Student: The target is a HEAT repeat domain-containing protein from Methanothermobacter thermautotrophicus, and the starting design is a 63-residue minibinder.

Target: MEALDDSDKSVRRGAAAALGNIGDPRAVEPLIKAMADENKWVRRDVSTALSRMGDEAFEPLLESLSNEDWRIRGAAAWIIGNFQDERAVEPLIKLLEDDSGFVRSGAARSLEQIGGERVRAAMEKLAETGTGFARKVAVNYLETH

Starting design: DRRSERKRERLIEISADLMIIMEAIFEARGNPPGSKNDGKDFKIYQAMQRLWNRLKRIVEAED

How does the binder sit?

Tutor: It lays two helices across a mostly helical surface. On helix 1, M19, M22 and F26 cover a patch around the target's W78 and F102, while E13, D17, E23 and E27 pair with target arginines. A loop passes the target's D99, and helix 2 sets F42 and Y45 against the target's F133 and V137. All structures and binding effects here come from computation, not measurement.

Student: Taking that design as the parent, is the I12L, D17A variant predicted to bind less well?

Tutor: No, comparable binding is predicted, and the parent stays. L12 still touches the target's S51, trading T48 for N82. A17 cannot form a salt bridge to the target's R44, and the binder's E13 loses its own too, which suggests these surface charge pairs are dispensable here.

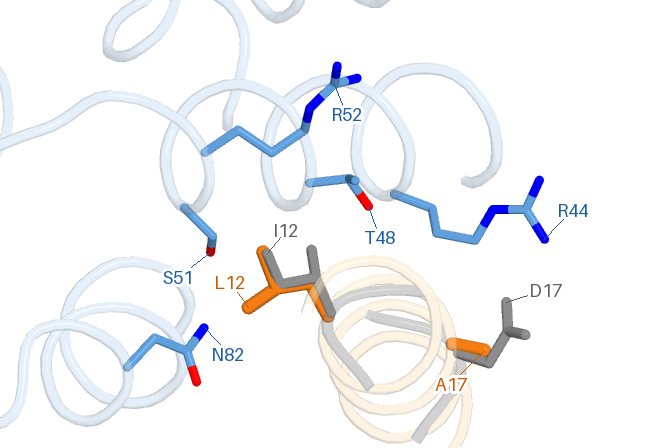
I12L and D17A near target R44, T48, S51, R52 and N82, with old side chains gray, new ones orange and target residues blue. Throughout, dashed lines are the polar contacts of just the one model drawn; some don't hold up in repeat predictions, and the text doesn't count them.

Student: Is the E9D, P32K variant affinity-enhancing, affinity-reducing or neutral?

Tutor: Affinity-enhancing, by prediction, so it becomes the parent. E9 has no steady partner, whereas the shorter D9 forms a salt bridge with the target's R52. In the loop, K32 only grazes the target's D99 and R104, as proline does, but the neighbouring N31 gains a backbone hydrogen bond to R104. Either substitution could be responsible.

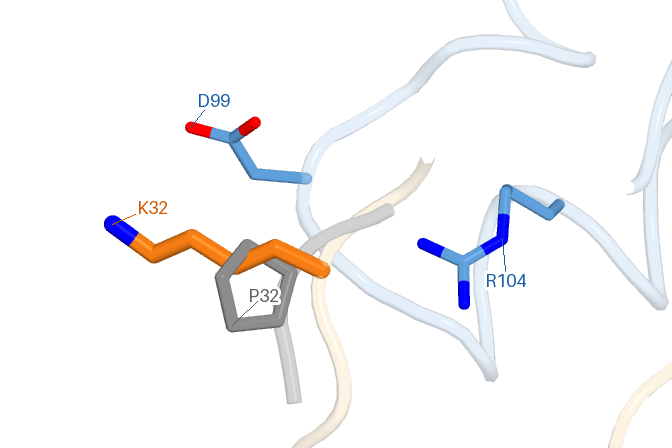
P32K beside target D99 and R104.

Student: Does the P33A, Q49E variant still hold onto the target as well?

Tutor: Yes, about as well in the model, so neither substitution is kept. A33 retains the target's E97 and R104 but loses D98 and D99. On helix 2, E49 brings a negative charge near the target's E112, which Q49 rests against, yet hydrogen-bonds to its N140. These effects may offset each other.

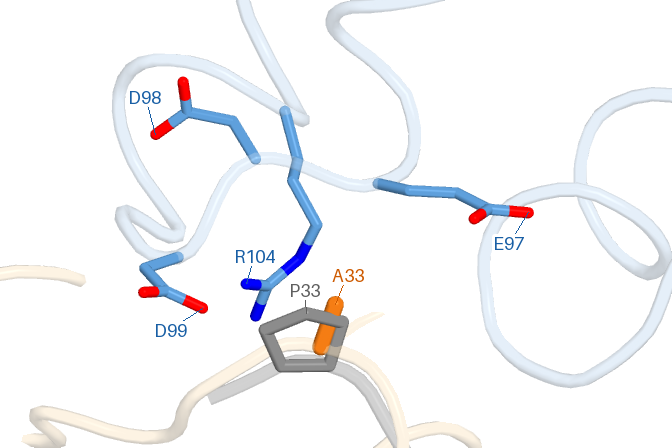
P33A with target E97, D98, D99 and R104.

Student: What verdict would you give M19F with E23L?

Tutor: Unfavourable; predicted binding goes down. F19 keeps methionine's target partners, S47, A75, W78 and F102, and adds R43. L23 still lies against the target's W70 and F102 but cannot form glutamate's salt bridge to R43. The lost charge may matter, or a rigid ring may fit less well than flexible methionine.

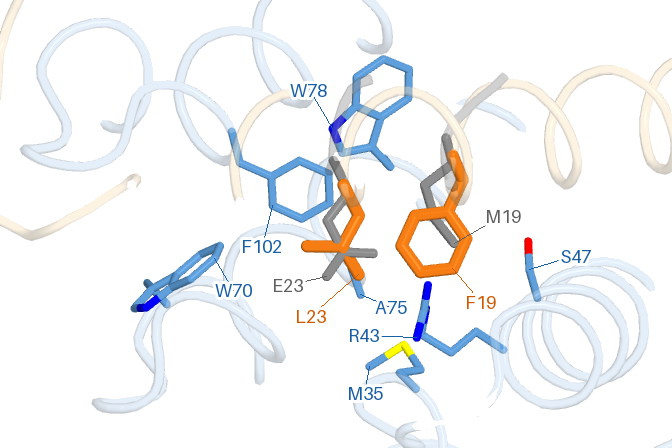
M19F and E23L among target R43, S47, W70, A75, W78 and F102.

Student: Is the N31Q, F42L variant expected to bind less well than the parent?

Tutor: Yes, weaker binding is expected. Q31 swaps a backbone hydrogen bond to the target's R104 for a bond to S100. F42 spans the target's F133, K136, V137 and N140, while leucine reaches only K136 and V137. Losing the aromatic contact with F133 is a plausible cost.

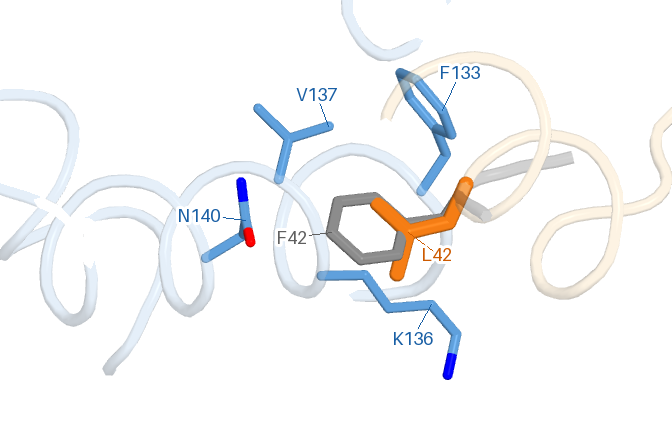
F42L facing target F133, K136, V137 and N140.

Student: How would you classify S15N with E23L?

Tutor: Neutral in the prediction, so the parent stands. S15 hydrogen-bonds to the target's R109, whereas N15 bonds to its N82 and the backbone of W78. L23 again gives up the salt bridge to the target's R43. Either that bridge is expendable or the new bonds compensate, and M19F now looks more suspect in the earlier pair.

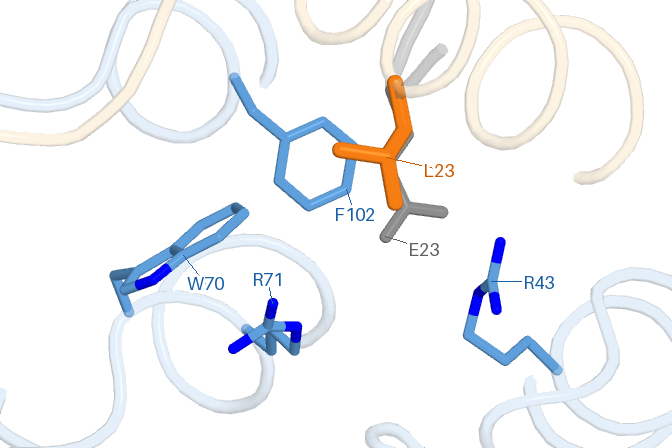
E23L near target R43, W70, R71 and F102.

Student: Does the E23I, F42R variant hold on as well as the parent?

Tutor: No, it is predicted to hold on far less well. No reliable bound arrangement emerges, so the new contacts are unknown. Chemically, isoleucine cannot pair with the target's R43, and arginine would put a positive charge on a largely nonpolar patch beside the target's K136.

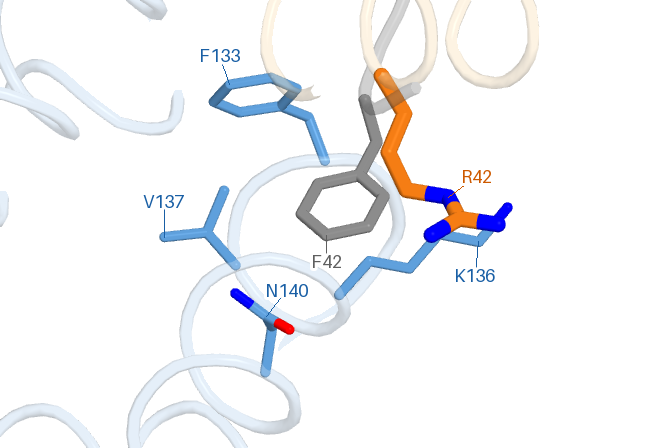
F42R with target F133, K136, V137 and N140.

Student: What is the verdict on D17N with Y45S?

Tutor: Unfavourable; modelled binding falls. N17 reduces the salt bridge with the target's R44 to a hydrogen bond. Y45 lies across the target's S105, A108, R109 and F133 and bonds to the A108 backbone, while serine only bonds to S105 and touches F133. Since D17A is tolerated in another pairing, the missing ring is the likelier cause.

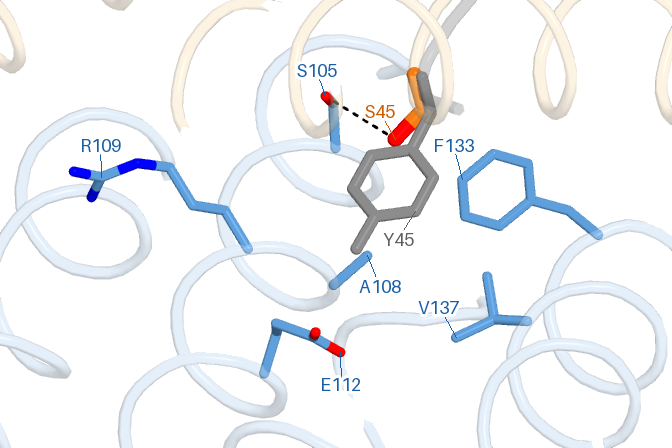
Y45S among target S105, A108, R109 and F133.

Student: Is weaker binding predicted for N31D with Y45L?

Tutor: Yes, weaker binding is predicted. D31 loses the backbone bond to the target's R104 and finds no steady partner. L45 keeps the target's S105, A108 and F133, but misses R109 and has no hydroxyl for the A108 backbone. Hydrophobic bulk alone may not replace tyrosine.

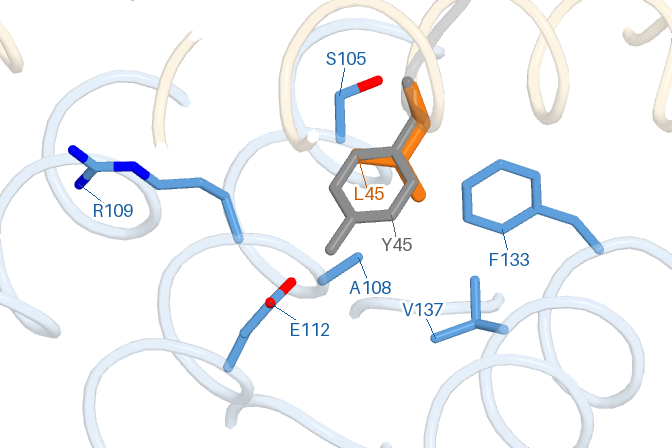
Y45L among target S105, A108, R109 and F133.

Student: How does the A16E, M19W variant classify?

Tutor: Strongly affinity-reducing, as computed. E16 keeps alanine's contact with the target's R44 and adds S47, without forming a salt bridge. W19 keeps methionine's partners and adds the target's R43, while the binder's E13 loses its bonds to R44. I infer crowding from larger side chains on neighbouring turns of the helix.

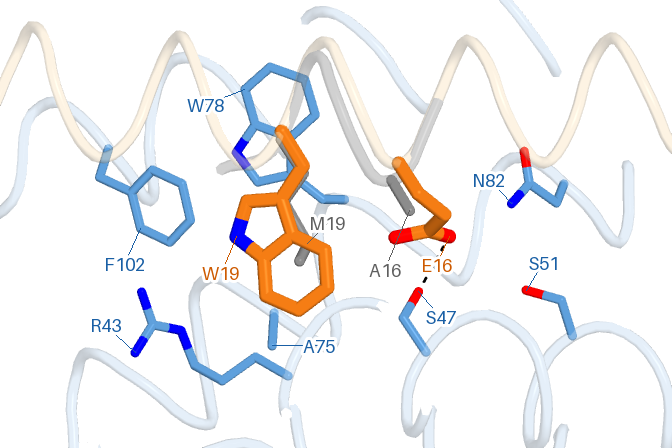
M19W and A16E near target R43, S47, A75, W78 and F102.

Student: Does the F26L, N53P variant keep the parent's hold?

Tutor: No, its predicted hold is weaker. L26 stays on the target's G101 and F102 but no longer reaches S105. N53 only brushes the target's E112, so little contact is lost there, but proline lacks a backbone NH and could disturb helix 2.

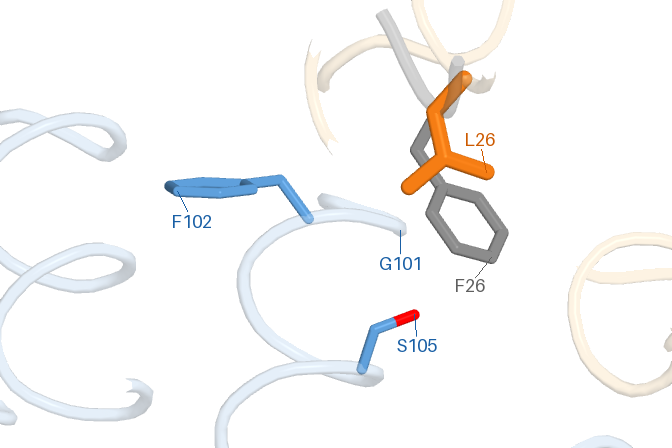
F26L against target G101, F102 and S105.

Student: What verdict would you give L18W with E23H?

Tutor: Unfavourable; computed binding drops. On helix 1, L18 rests against the target's W78, which the larger tryptophan scarcely meets. H23 stays on the target's W70 and F102, but offers R43 a hydrogen bond in place of a salt bridge. Both changes could contribute.

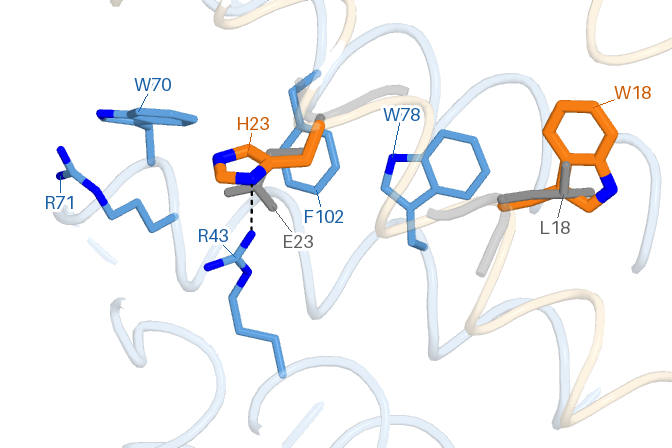
E23H and L18W near target R43, W70, W78 and F102.

Student: Is the E23T, Y45L variant expected to bind less well?

Tutor: Yes, that is the prediction. Short T23 keeps only the target's F102, losing R43 and W70. L45 again misses the target's R109 and the bond to A108. Seeing Y45L decline with different partners strengthens the case for tyrosine without isolating it.

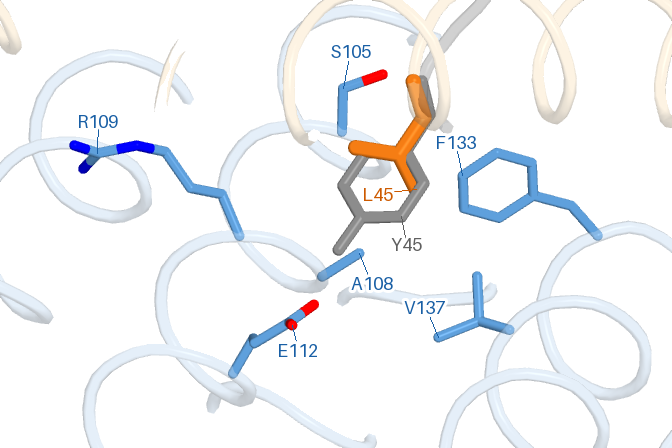
Y45L beside target S105, A108, R109 and F133.

Student: Is E13R with F26W enhancing, reducing or neutral?

Tutor: Predicted to be affinity-reducing. The parent's E13 pairs with the target's R44 and R52, whereas R13 loses both bridges and puts like charge near R52. W26 stays on the target's G101 and F102 and hydrogen-bonds to S105 and the G101 backbone. Charge repulsion may outweigh those bonds, or the larger ring may itself fit poorly.

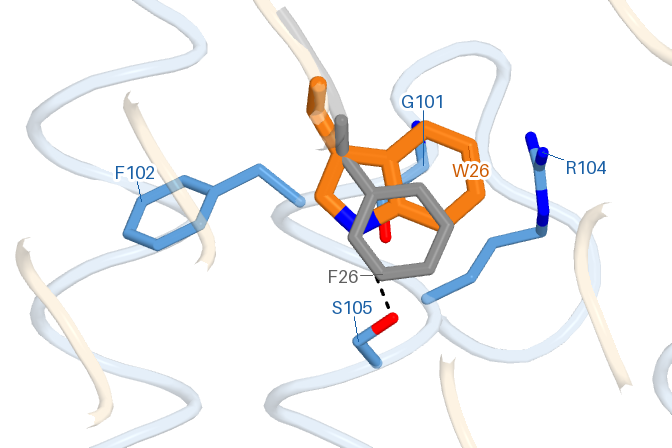
F26W with target G101, F102, R104 and S105.

Student: Does the A16M, F26Y variant hold on as well?

Tutor: No, less well in the model. M16 trades alanine's contact with the target's R44 for S47, T48 and I79, while Y26 keeps phenylalanine's partners. The binder's loop loses contacts with the target's E97, D98 and R104. The contacts give no clear cause, though position 16 may prefer a small residue.

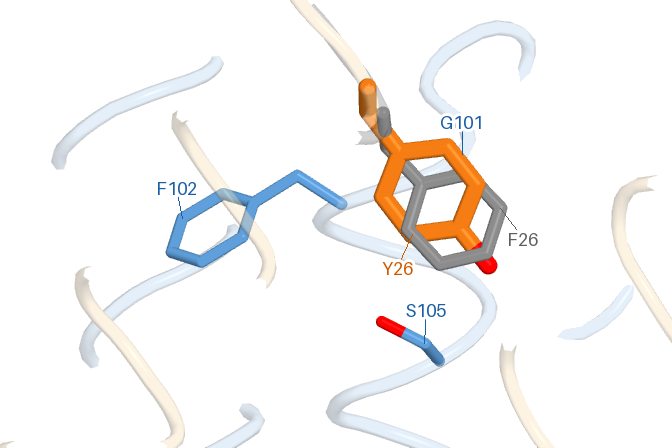
F26Y against target G101, F102 and S105.

Student: And the verdict on M19N with K32Y?

Tutor: Unfavourable; expected binding goes down. N19 retains the target's W78 and F102 but loses S47 and A75. Y32, like lysine, hardly engages the target. A short polar amide probably fills the largely nonpolar site at 19 less well than methionine.

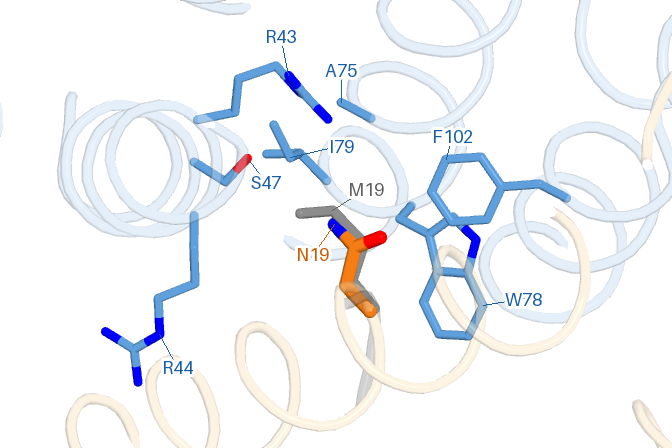
M19N among target S47, A75, W78 and F102.

Student: Is the S15Q, P33R variant predicted to bind less well than the parent?

Tutor: No, better binding is predicted, and it becomes the parent. Q15 replaces serine's hydrogen bond to the target's R109 with bonds to N82 and the W78 backbone, as asparagine does, but is long enough to lie against R109 too. R33 trades proline's packing on the target's acidic loop for a bond to the E97 backbone, despite like charge from R104 nearby. The gain belongs to the pair.

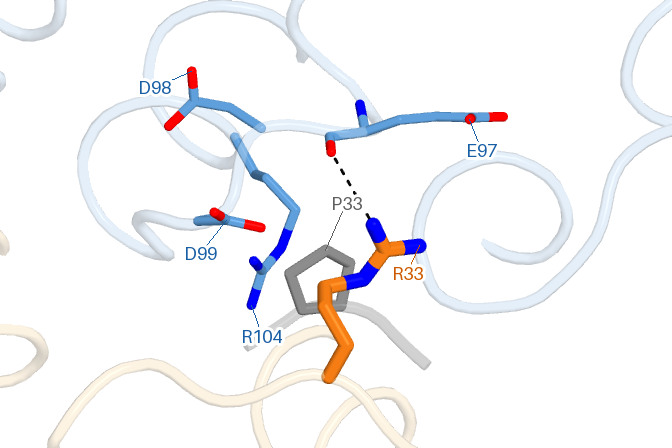
P33R near target E97, D98, D99 and R104.

Student: How would you classify Q15S with F42L?

Tutor: Affinity-reducing, by prediction. S15 returns to bonding with the target's R109, giving up N82 and W78. L42 again loses the target's F133 and N140, and the binder's Y45 comes away from F133 and V137. F42 may help seat its neighbour, though the reversion could also cost something.

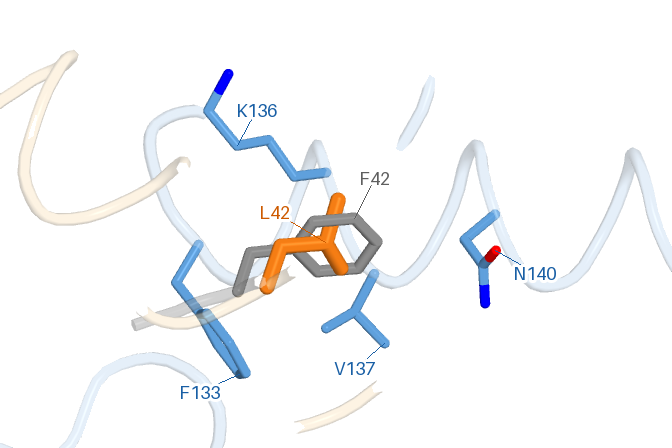
F42L beside target F133, K136, V137 and N140.

Student: Does the F26K, G39D variant still hold onto the target as well?

Tutor: No, it is modelled to hold on less well. On helix 2, D39 forms a salt bridge with the target's K136, which glycine hardly reaches. K26 still touches the target's G101 and F102, but the binder's E23 and E27 lose their bridges to R71. A charged chain is probably a poor substitute for the ring there.

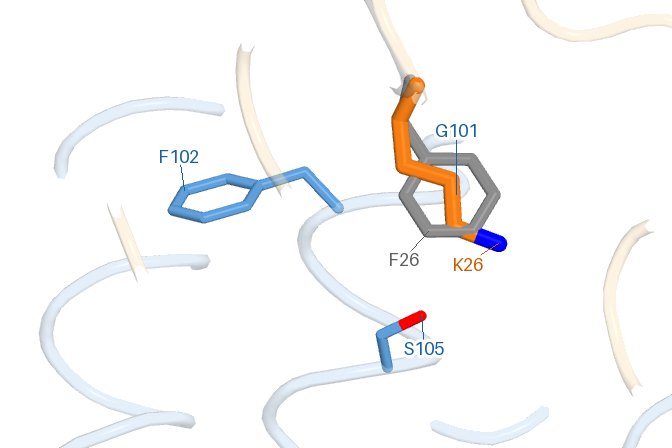
F26K against target G101, F102 and S105.

Student: Which design comes out best overall?

Tutor: The one carrying E9D, S15Q, P32K and P33R. It is predicted to bind better than the start, with a confidently modelled interface.

Final design: DRRSERKRDRLIEIQADLMIIMEAIFEARGNKRGSKNDGKDFKIYQAMQRLWNRLKRIVEAED

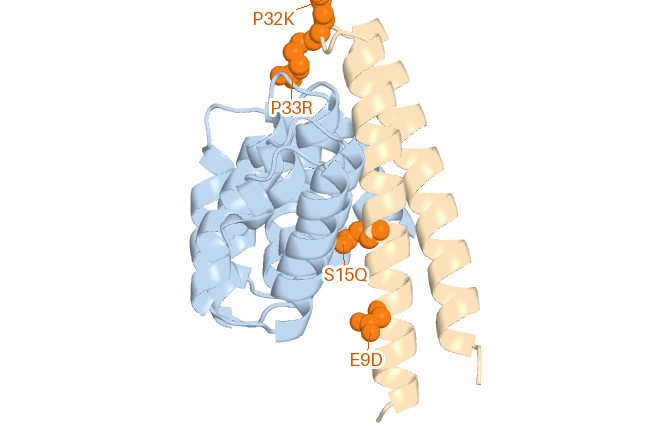
The whole final complex, with the target pale blue, the binder pale orange and side chains that differ from the start as orange spheres.

Student: So what does this target want from a binder?

Tutor: Every variant pairs substitutions, so single positions are judged by inference. The predictions favour a core of flexible M19 against the target's W78 and F102, F26 on its G101 and F102, F42 on its F133 and V137, and Y45 stretching to its R109.

Around that core, they favour acids at binder positions 9, 13, 23 and 27 facing the target's arginines, although individual bridges can be spared, and a long amide at 15 reaching the target's W78 and N82. Binder positions 12, 17, 33 and 49 appear more forgiving, and the best design has basic residues at 32 and 33 beside the target's acidic loop.

They argue against enlarging the binder's A16, putting rings or a short polar residue at 19, replacing the aromatics at 26, 42 and 45, and placing positive charge at 13 or 42, where the target is already positive.